The target is the PrcB C-terminal domain from Myroides.

Target sequence: MKKRIILFSLILSSLLIGCDTTKKKSDKQIEETGIEALETETDISYIKANRYFVNNTLENKQVEYLKLTCQKDFDKYFGPSPVMGKNGEPTKIDFKKSFVLAIVGQVTDKETTFEVTSLKEKQNTIELKYRIKQDVVSRDYAIHPFEMIVVDNIYDKDIHFKIED

Starting binder: MSVYAELLKAEKKGNKAYLELDVNGEKKKAIADKESERSNEYKGEVPFYDQGNLVLLKITYKELEDGKADVEFEVIPVRKKQ

Every structure and binding effect here is computed, and none is measured.

## Positions 72, 74 and 79

The binder's Glu72 grazes target Arg51, Glu74 hydrogen-bonds to that arginine's backbone, and Arg79 lies against target Val107. Would you expect E72M+E74Q+R79M to loosen the binder's hold?

Yes, the predicted hold loosens. Met72 and Gln74 pack against target Asn50 and Arg51, and Met79 adds target Ala142 and His144. Removing two acids near an arginine may outweigh that packing, though no swap is isolated. The baseline, our best design so far, changes only when a mutant beats it, so it remains the starting binder.

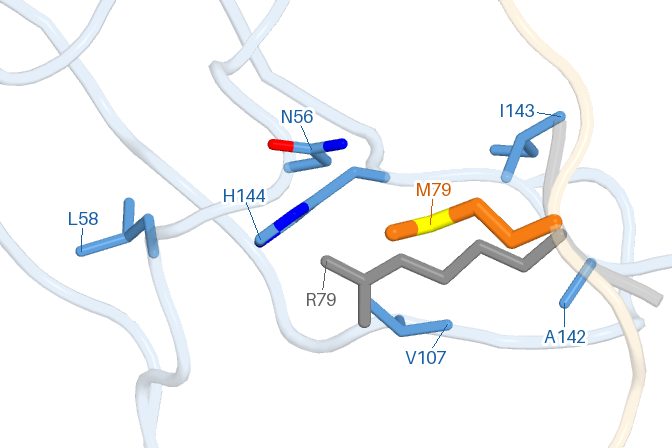
R79M near target Val107, Ala142 and His144, with the old side chain gray, the new one orange and target residues blue. Here and below, any dashes link polar atoms that lie close in one sampled model; a bond that most other predictions lack is treated as absent in the text.

## Position 56

The binder's Leu56 rests on target Tyr141. Is L56F a gain or a loss for binding, in your view?

A large predicted loss. Phe56 still meets Tyr141, but binder Val75 loses contact with target Val83. Perhaps the bulkier ring shifts how the binder sits.

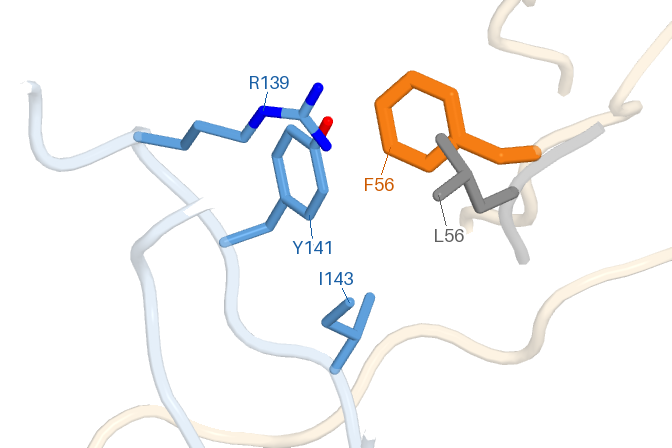
L56F beside target Arg139, Tyr141 and Ile143.

## Position 1

The binder's Met1 has no lasting target contact. Would M1F hurt how it sticks?

No, the prediction shows no real effect. Phe1 reaches target Phe53 and Ser81, but a flexible chain end may gain little by settling there. We keep Met1.

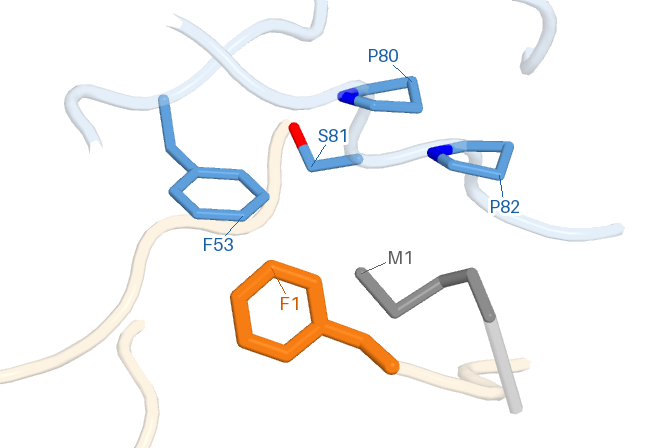
M1F near target Phe53, Ser81 and Pro82.

## Positions 73, 77 and 79

The binder's Phe73, Pro77 and Arg79 lean on target Val83, Phe53 and Val107, respectively. With F73M+P77D+R79L, would it hold on more firmly?

No, far less firmly, by prediction. No reliable bound arrangement emerges, so there are no new contacts to read. Replacing two nonpolar rings could be costly, but we cannot apportion blame.

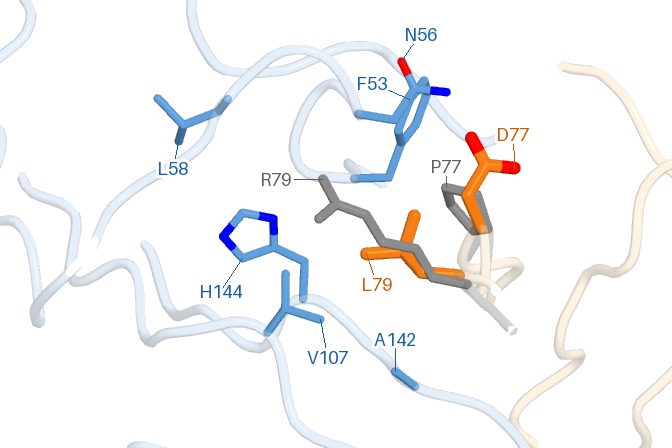
R79L and P77D near target Phe53, Asn56 and Val107.

## Positions 2, 4 and 79

The binder's Ser2 brushes target Met84, Tyr4 packs against it, and Arg79 touches target Val107. Would you expect S2V+Y4D+R79K to loosen the hold?

Yes, the modelled hold loosens sharply. Val2 and Asp4 both meet Met84, and Lys79 keeps the arginine's main contacts. However, binder Ala5 loses its backbone hydrogen bond to Met84, and Glu74 lets go of target Arg51. An acid may be a poor replacement for a ring beside methionine, though it is not tested alone.

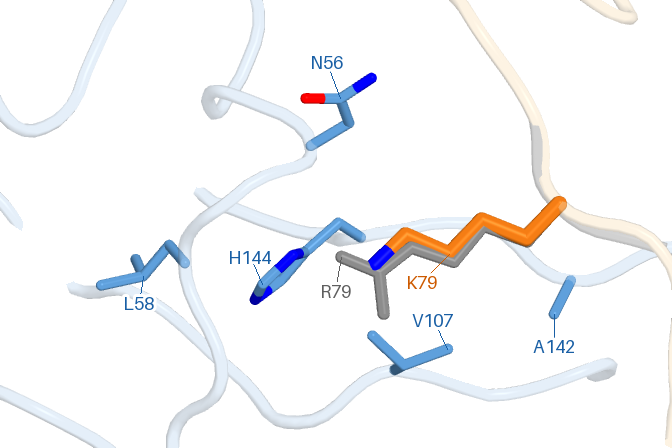
R79K near target Val107, Ala142 and His144.

## Positions 7, 51 and 60

The binder's Leu7, Gln51 and Thr60 make no steady contact with the target. Would you call L7V+Q51E+T60D a gain or a loss?

Seemingly a heavy loss in predicted binding. The new residues also stay clear, yet binder Ala5 and Asp70 lose their bonds to target Met84 and Lys86. The effect may run through the fold, since valine and aspartate can alter a strand's packing and stability.

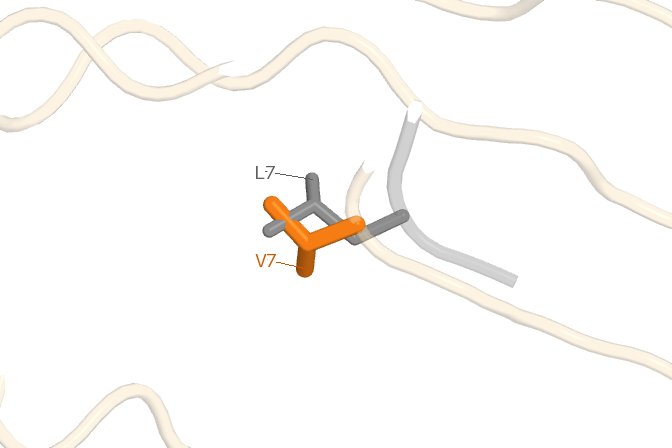
L7V, with no target residue close enough to draw.

## Positions 3, 45 and 71

The binder's Val3 pairs its backbone with target Met84, Glu45 forms a salt bridge with target Arg139, and Val71 has no regular partner. Would V3Q+E45A+V71I hurt binding?

Yes, it is predicted to hurt badly, leaving no dependable placement on the target. Alanine cannot make the salt bridge, which makes it a suspect, though it shares this mutant with two other swaps.

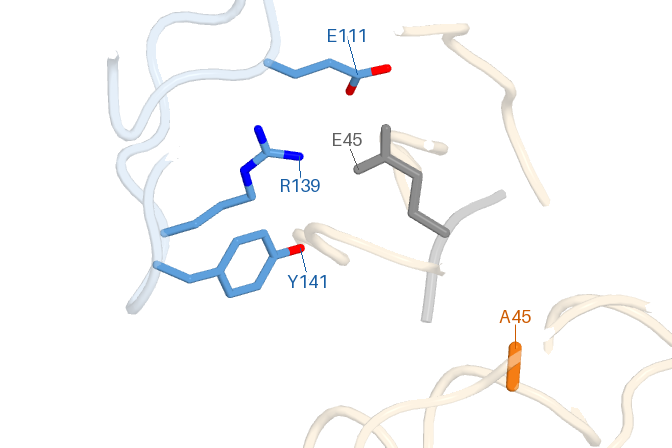
E45A, laid onto the earlier design's pose, near target Glu111, Arg139 and Tyr141.

## Positions 1, 78 and 81

The binder's Met1 is unengaged, Val78 touches target Tyr141, and Lys81 pairs with target Asp109 beside Asp140. Given M1K+V78W+K81D, would the binder grip more firmly?

No, the computed grip is much weaker, and its position is uncertain. Asp81 would bring negative charge to an acidic patch, so repulsion is plausible. Tryptophan's bulk may also contribute.

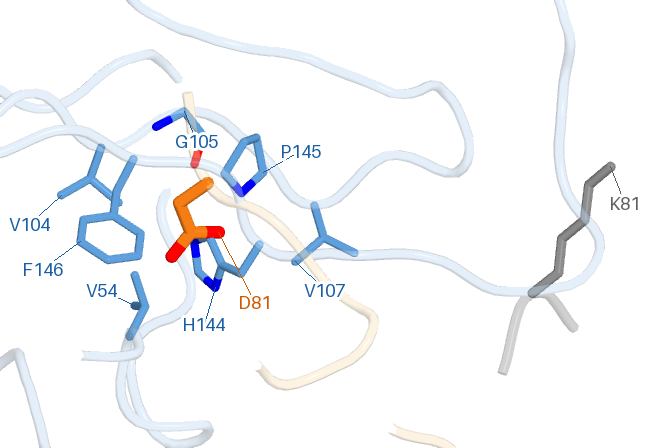
K81D, laid onto the earlier design's pose, with target Val107, His144 and Phe146.

## Position 74

The binder's Glu74 lies along target Arg51 and hydrogen-bonds to its backbone. Would you expect E74M to loosen the hold?

Yes, considerably, according to the prediction. Met74 preserves the packing but loses the hydrogen bond. This site apparently wants a polar acceptor as well as a side chain that fits.

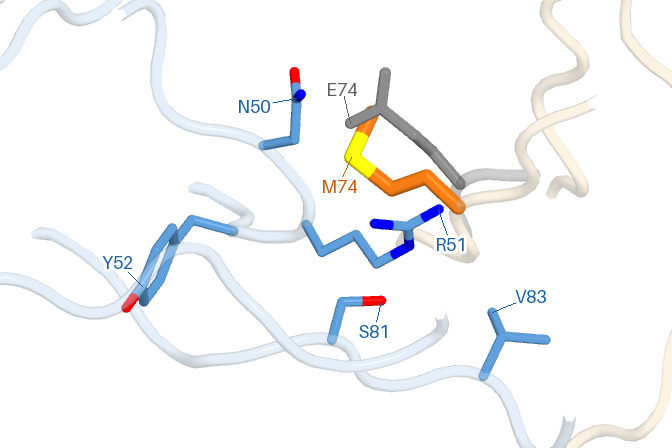
E74M beside target Asn50, Arg51 and Tyr52.

## Positions 5, 47 and 75

The binder's Ala5 pairs with target Met84's backbone, Pro47 touches target Tyr141, and Val75 meets target Ser81 and Val83. Is A5E+P47A+V75I a gain or a loss, would you say?

A substantial loss, as modelled. Glu5 still bonds to Met84, but Ala47 leaves Tyr141, and Ile75 packs without its backbone hydrogen bond to Ser81. Binder Val3 and Glu74 lose hydrogen bonds too, suggesting that the swaps together disturb the alignment of the chains.

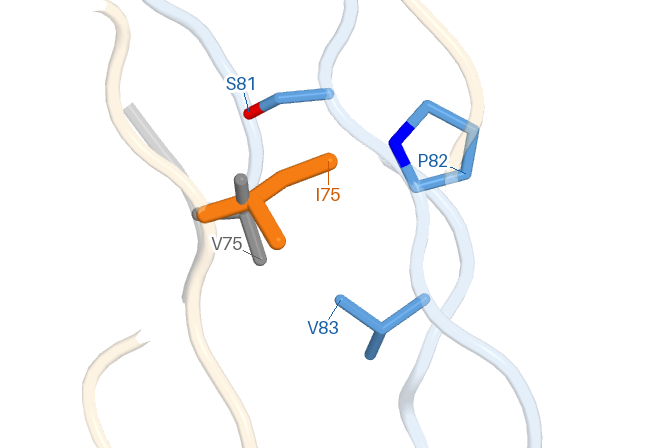
V75I beside target Ser81, Pro82 and Val83.

## Position 45

The binder's Glu45 bridges to target Arg139 while sitting near the like-charged target Glu111. Would E45L hurt how the binder sticks?

Yes, the predicted damage is severe, and no convincing complex forms. Leucine removes both attraction and repulsion, so the attraction to Arg139 probably matters more. That also fits the earlier mutant containing E45A.

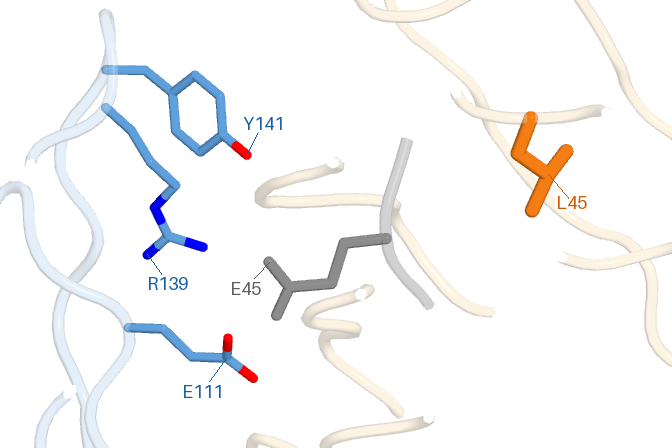
E45L, laid onto the earlier design's pose, near target Glu111, Arg139 and Tyr141.

## Position 31

The binder's Ile31 sits in a strand without steady target contact. With I31T, would the hold be firmer?

No, it is predicted to be about as firm as before. Thr31 also stays off the target, and its similar branched shape probably suits the strand. The baseline keeps Ile31.

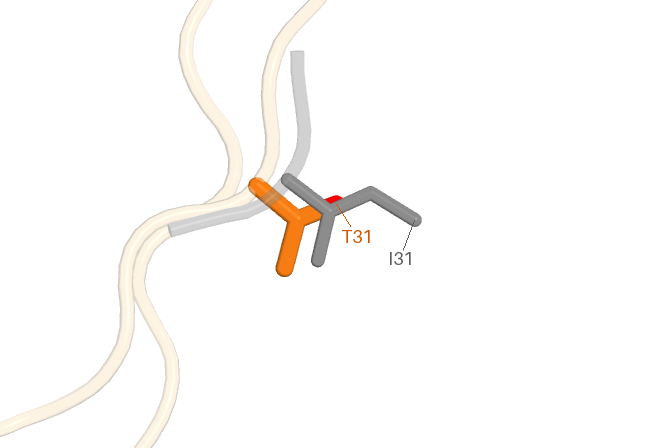
I31T, with no target residue near enough to show.

## Position 77

The binder's Pro77 rests against target Phe53. Would you expect P77E to loosen the hold?

Yes, the computed hold is far looser. Glu77 leaves Phe53 and only skims target Asn56, while binder Glu74 loses its hydrogen bond to target Arg51. Proline likely supplies both a nonpolar surface and a stiff backbone, and neither acid tried here offers those.

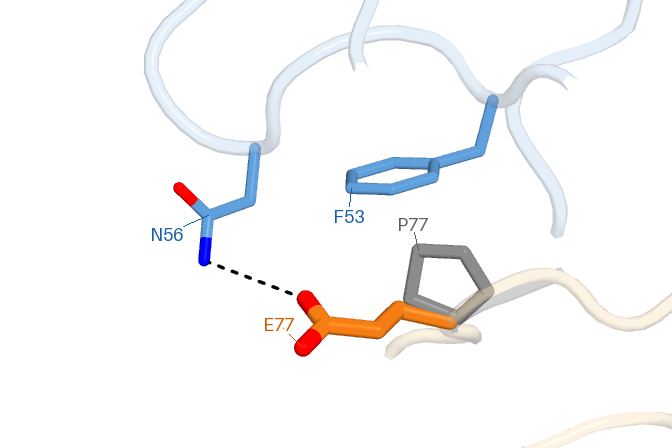
P77E near target Phe53 and Asn56.

## Position 70

The binder's Asp70 makes a salt bridge with target Lys86. Is D70Q a gain or a loss, in your judgment?

Seemingly neither; the prediction is a wash. Gln70 has no lasting contact, so this bridge appears dispensable, perhaps because water competes well for its charges. Asp70 stays.

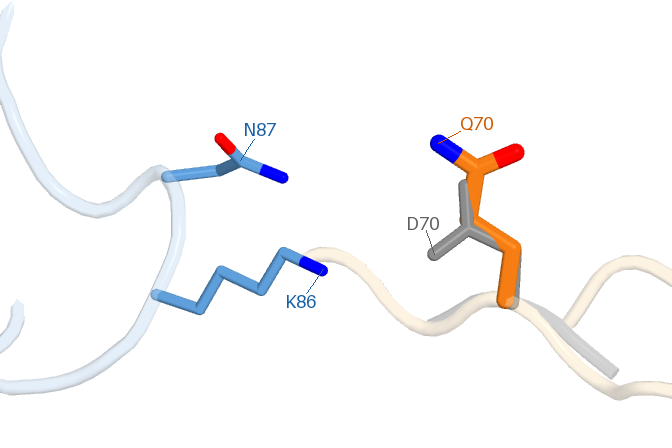
D70Q near target Lys86 and Asn87.

## Position 74 again

The binder's Glu74 packs along target Arg51 and bonds to its backbone. Would E74D hurt binding?

No, it is predicted to help. Asp74 keeps both interactions and adds a salt bridge to Arg51, while binder Asp70 and Val71 gain hydrogen bonds to target Asn87. The shorter acid seems better placed to engage backbone and charge together. This mutant becomes the baseline.

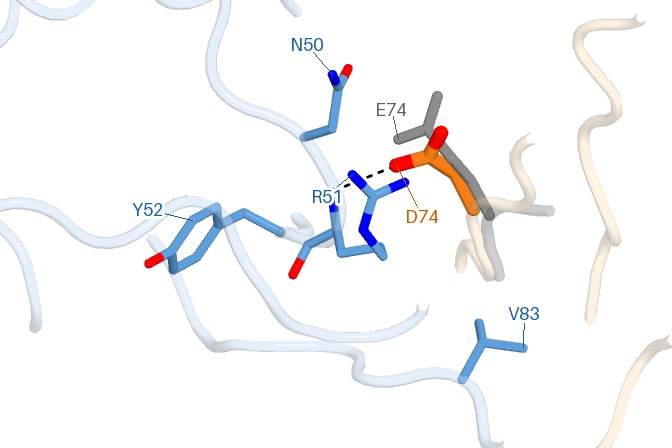
E74D beside target Asn50, Arg51 and Tyr52.

## Positions 35, 76 and 78

The binder's Glu35 just reaches target Lys133, Ile76 packs against target Ile143, and Val78 against target Tyr141. Would adding E35D+I76T+V78W make the hold firmer?

No, the predicted hold is much weaker. Asp35 loses touch, Thr76 only grazes target Phe53 and Ile143, and Trp78 stays on Tyr141. The bonds to target Asn87 also vanish. Thinner nonpolar packing at 76 or crowding at 78 could be responsible.

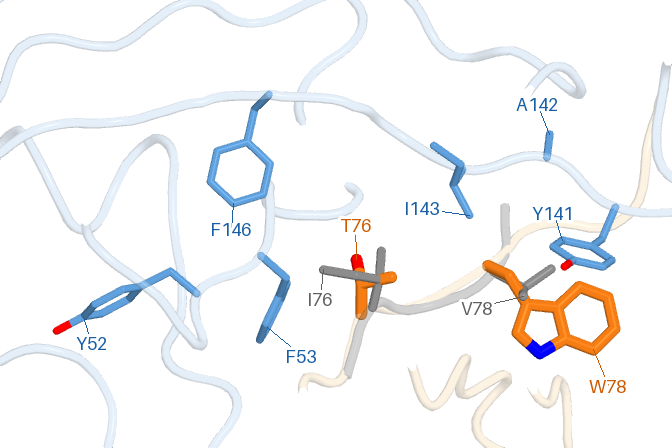
I76T and V78W near target Phe53, Tyr141 and Ile143.

## Position 56 again

In the baseline, binder Leu56 touches target Tyr141 and Ile143. Would you expect L56R to loosen the hold?

Yes, greatly, in the model. Arg56 gains a salt bridge to target Glu111 and a hydrogen bond to Tyr141, but it leaves Ile143 and approaches the positive target Arg139. Binder Pro47 and Val75 lose contacts too. As with phenylalanine, a larger side chain seems to upset the fit.

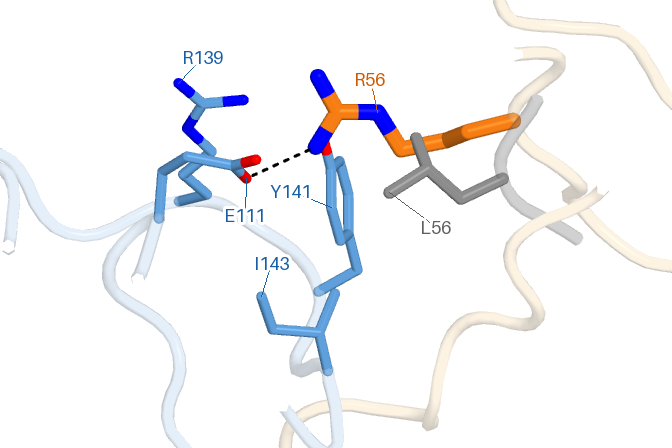
L56R among target Glu111, Arg139, Tyr141 and Ile143.

## Positions 45, 76 and 79

The binder's Glu45 pairs with target Arg139 and presses on Glu111. Binder Ile76 touches target Ile143, and Arg79 meets target Asn56, Val107, Ala142 and Ile143. Is E45D+I76L+R79Y a gain or a loss, in your view?

A predicted gain. Asp45 keeps the bridge without pressing on Glu111, which now pairs with binder Lys58. Leu76 moves onto target Phe53, while Tyr79 gives up Val107 but retains the other contacts, including a backbone bond to Ala142. Easing the clash of acids may help, though no swap can claim the credit alone. All three are carried forward.

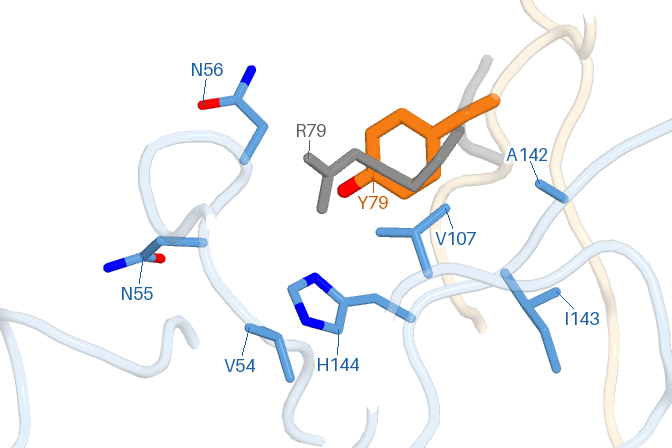
R79Y near target Asn56, Val107, Ala142 and Ile143.

## What the predictions favor

The best design overall carries E45D+E74D+I76L+R79Y, with a confidently modelled interface and better predicted binding than the start.

Final binder: MSVYAELLKAEKKGNKAYLELDVNGEKKKAIADKESERSNEYKGDVPFYDQGNLVLLKITYKELEDGKADVEFDVLPVYKKQ

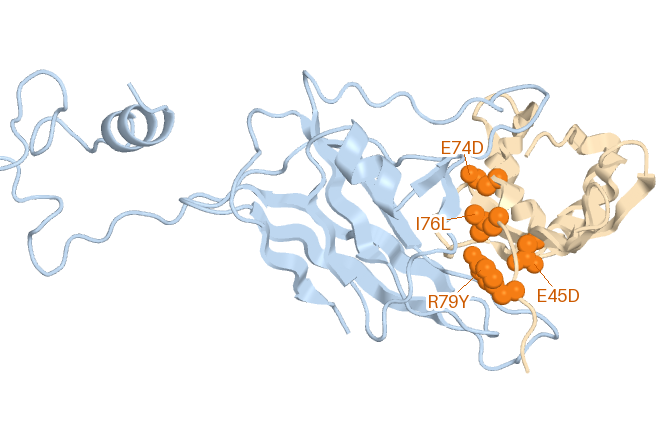
The final complex, with the target pale blue, the binder pale orange and side chains that differ from the start as orange spheres.

The predictions favor a binder whose stretch from 73 to 79 hydrogen-bonds to target Arg51, Ser81 and Ala142, while residues 3 and 5 pair with target Met84. They favor acids at binder positions 45 and 74, facing target Arg139 and Arg51, with aspartate preferred at 74. Binder Lys81 complements target Asp109, although it is never tested alone.

For nonpolar packing, they favor binder Leu56 against target Tyr141 and Pro77 against target Phe53. Binder Leu76 and Tyr79 fit well, on evidence from a combined mutant. Avoid hydrophobic replacements for the acids at 45 and 74, larger residues at 56, and acids at 77. Extra contacts do little for predicted binding when they disturb this arrangement.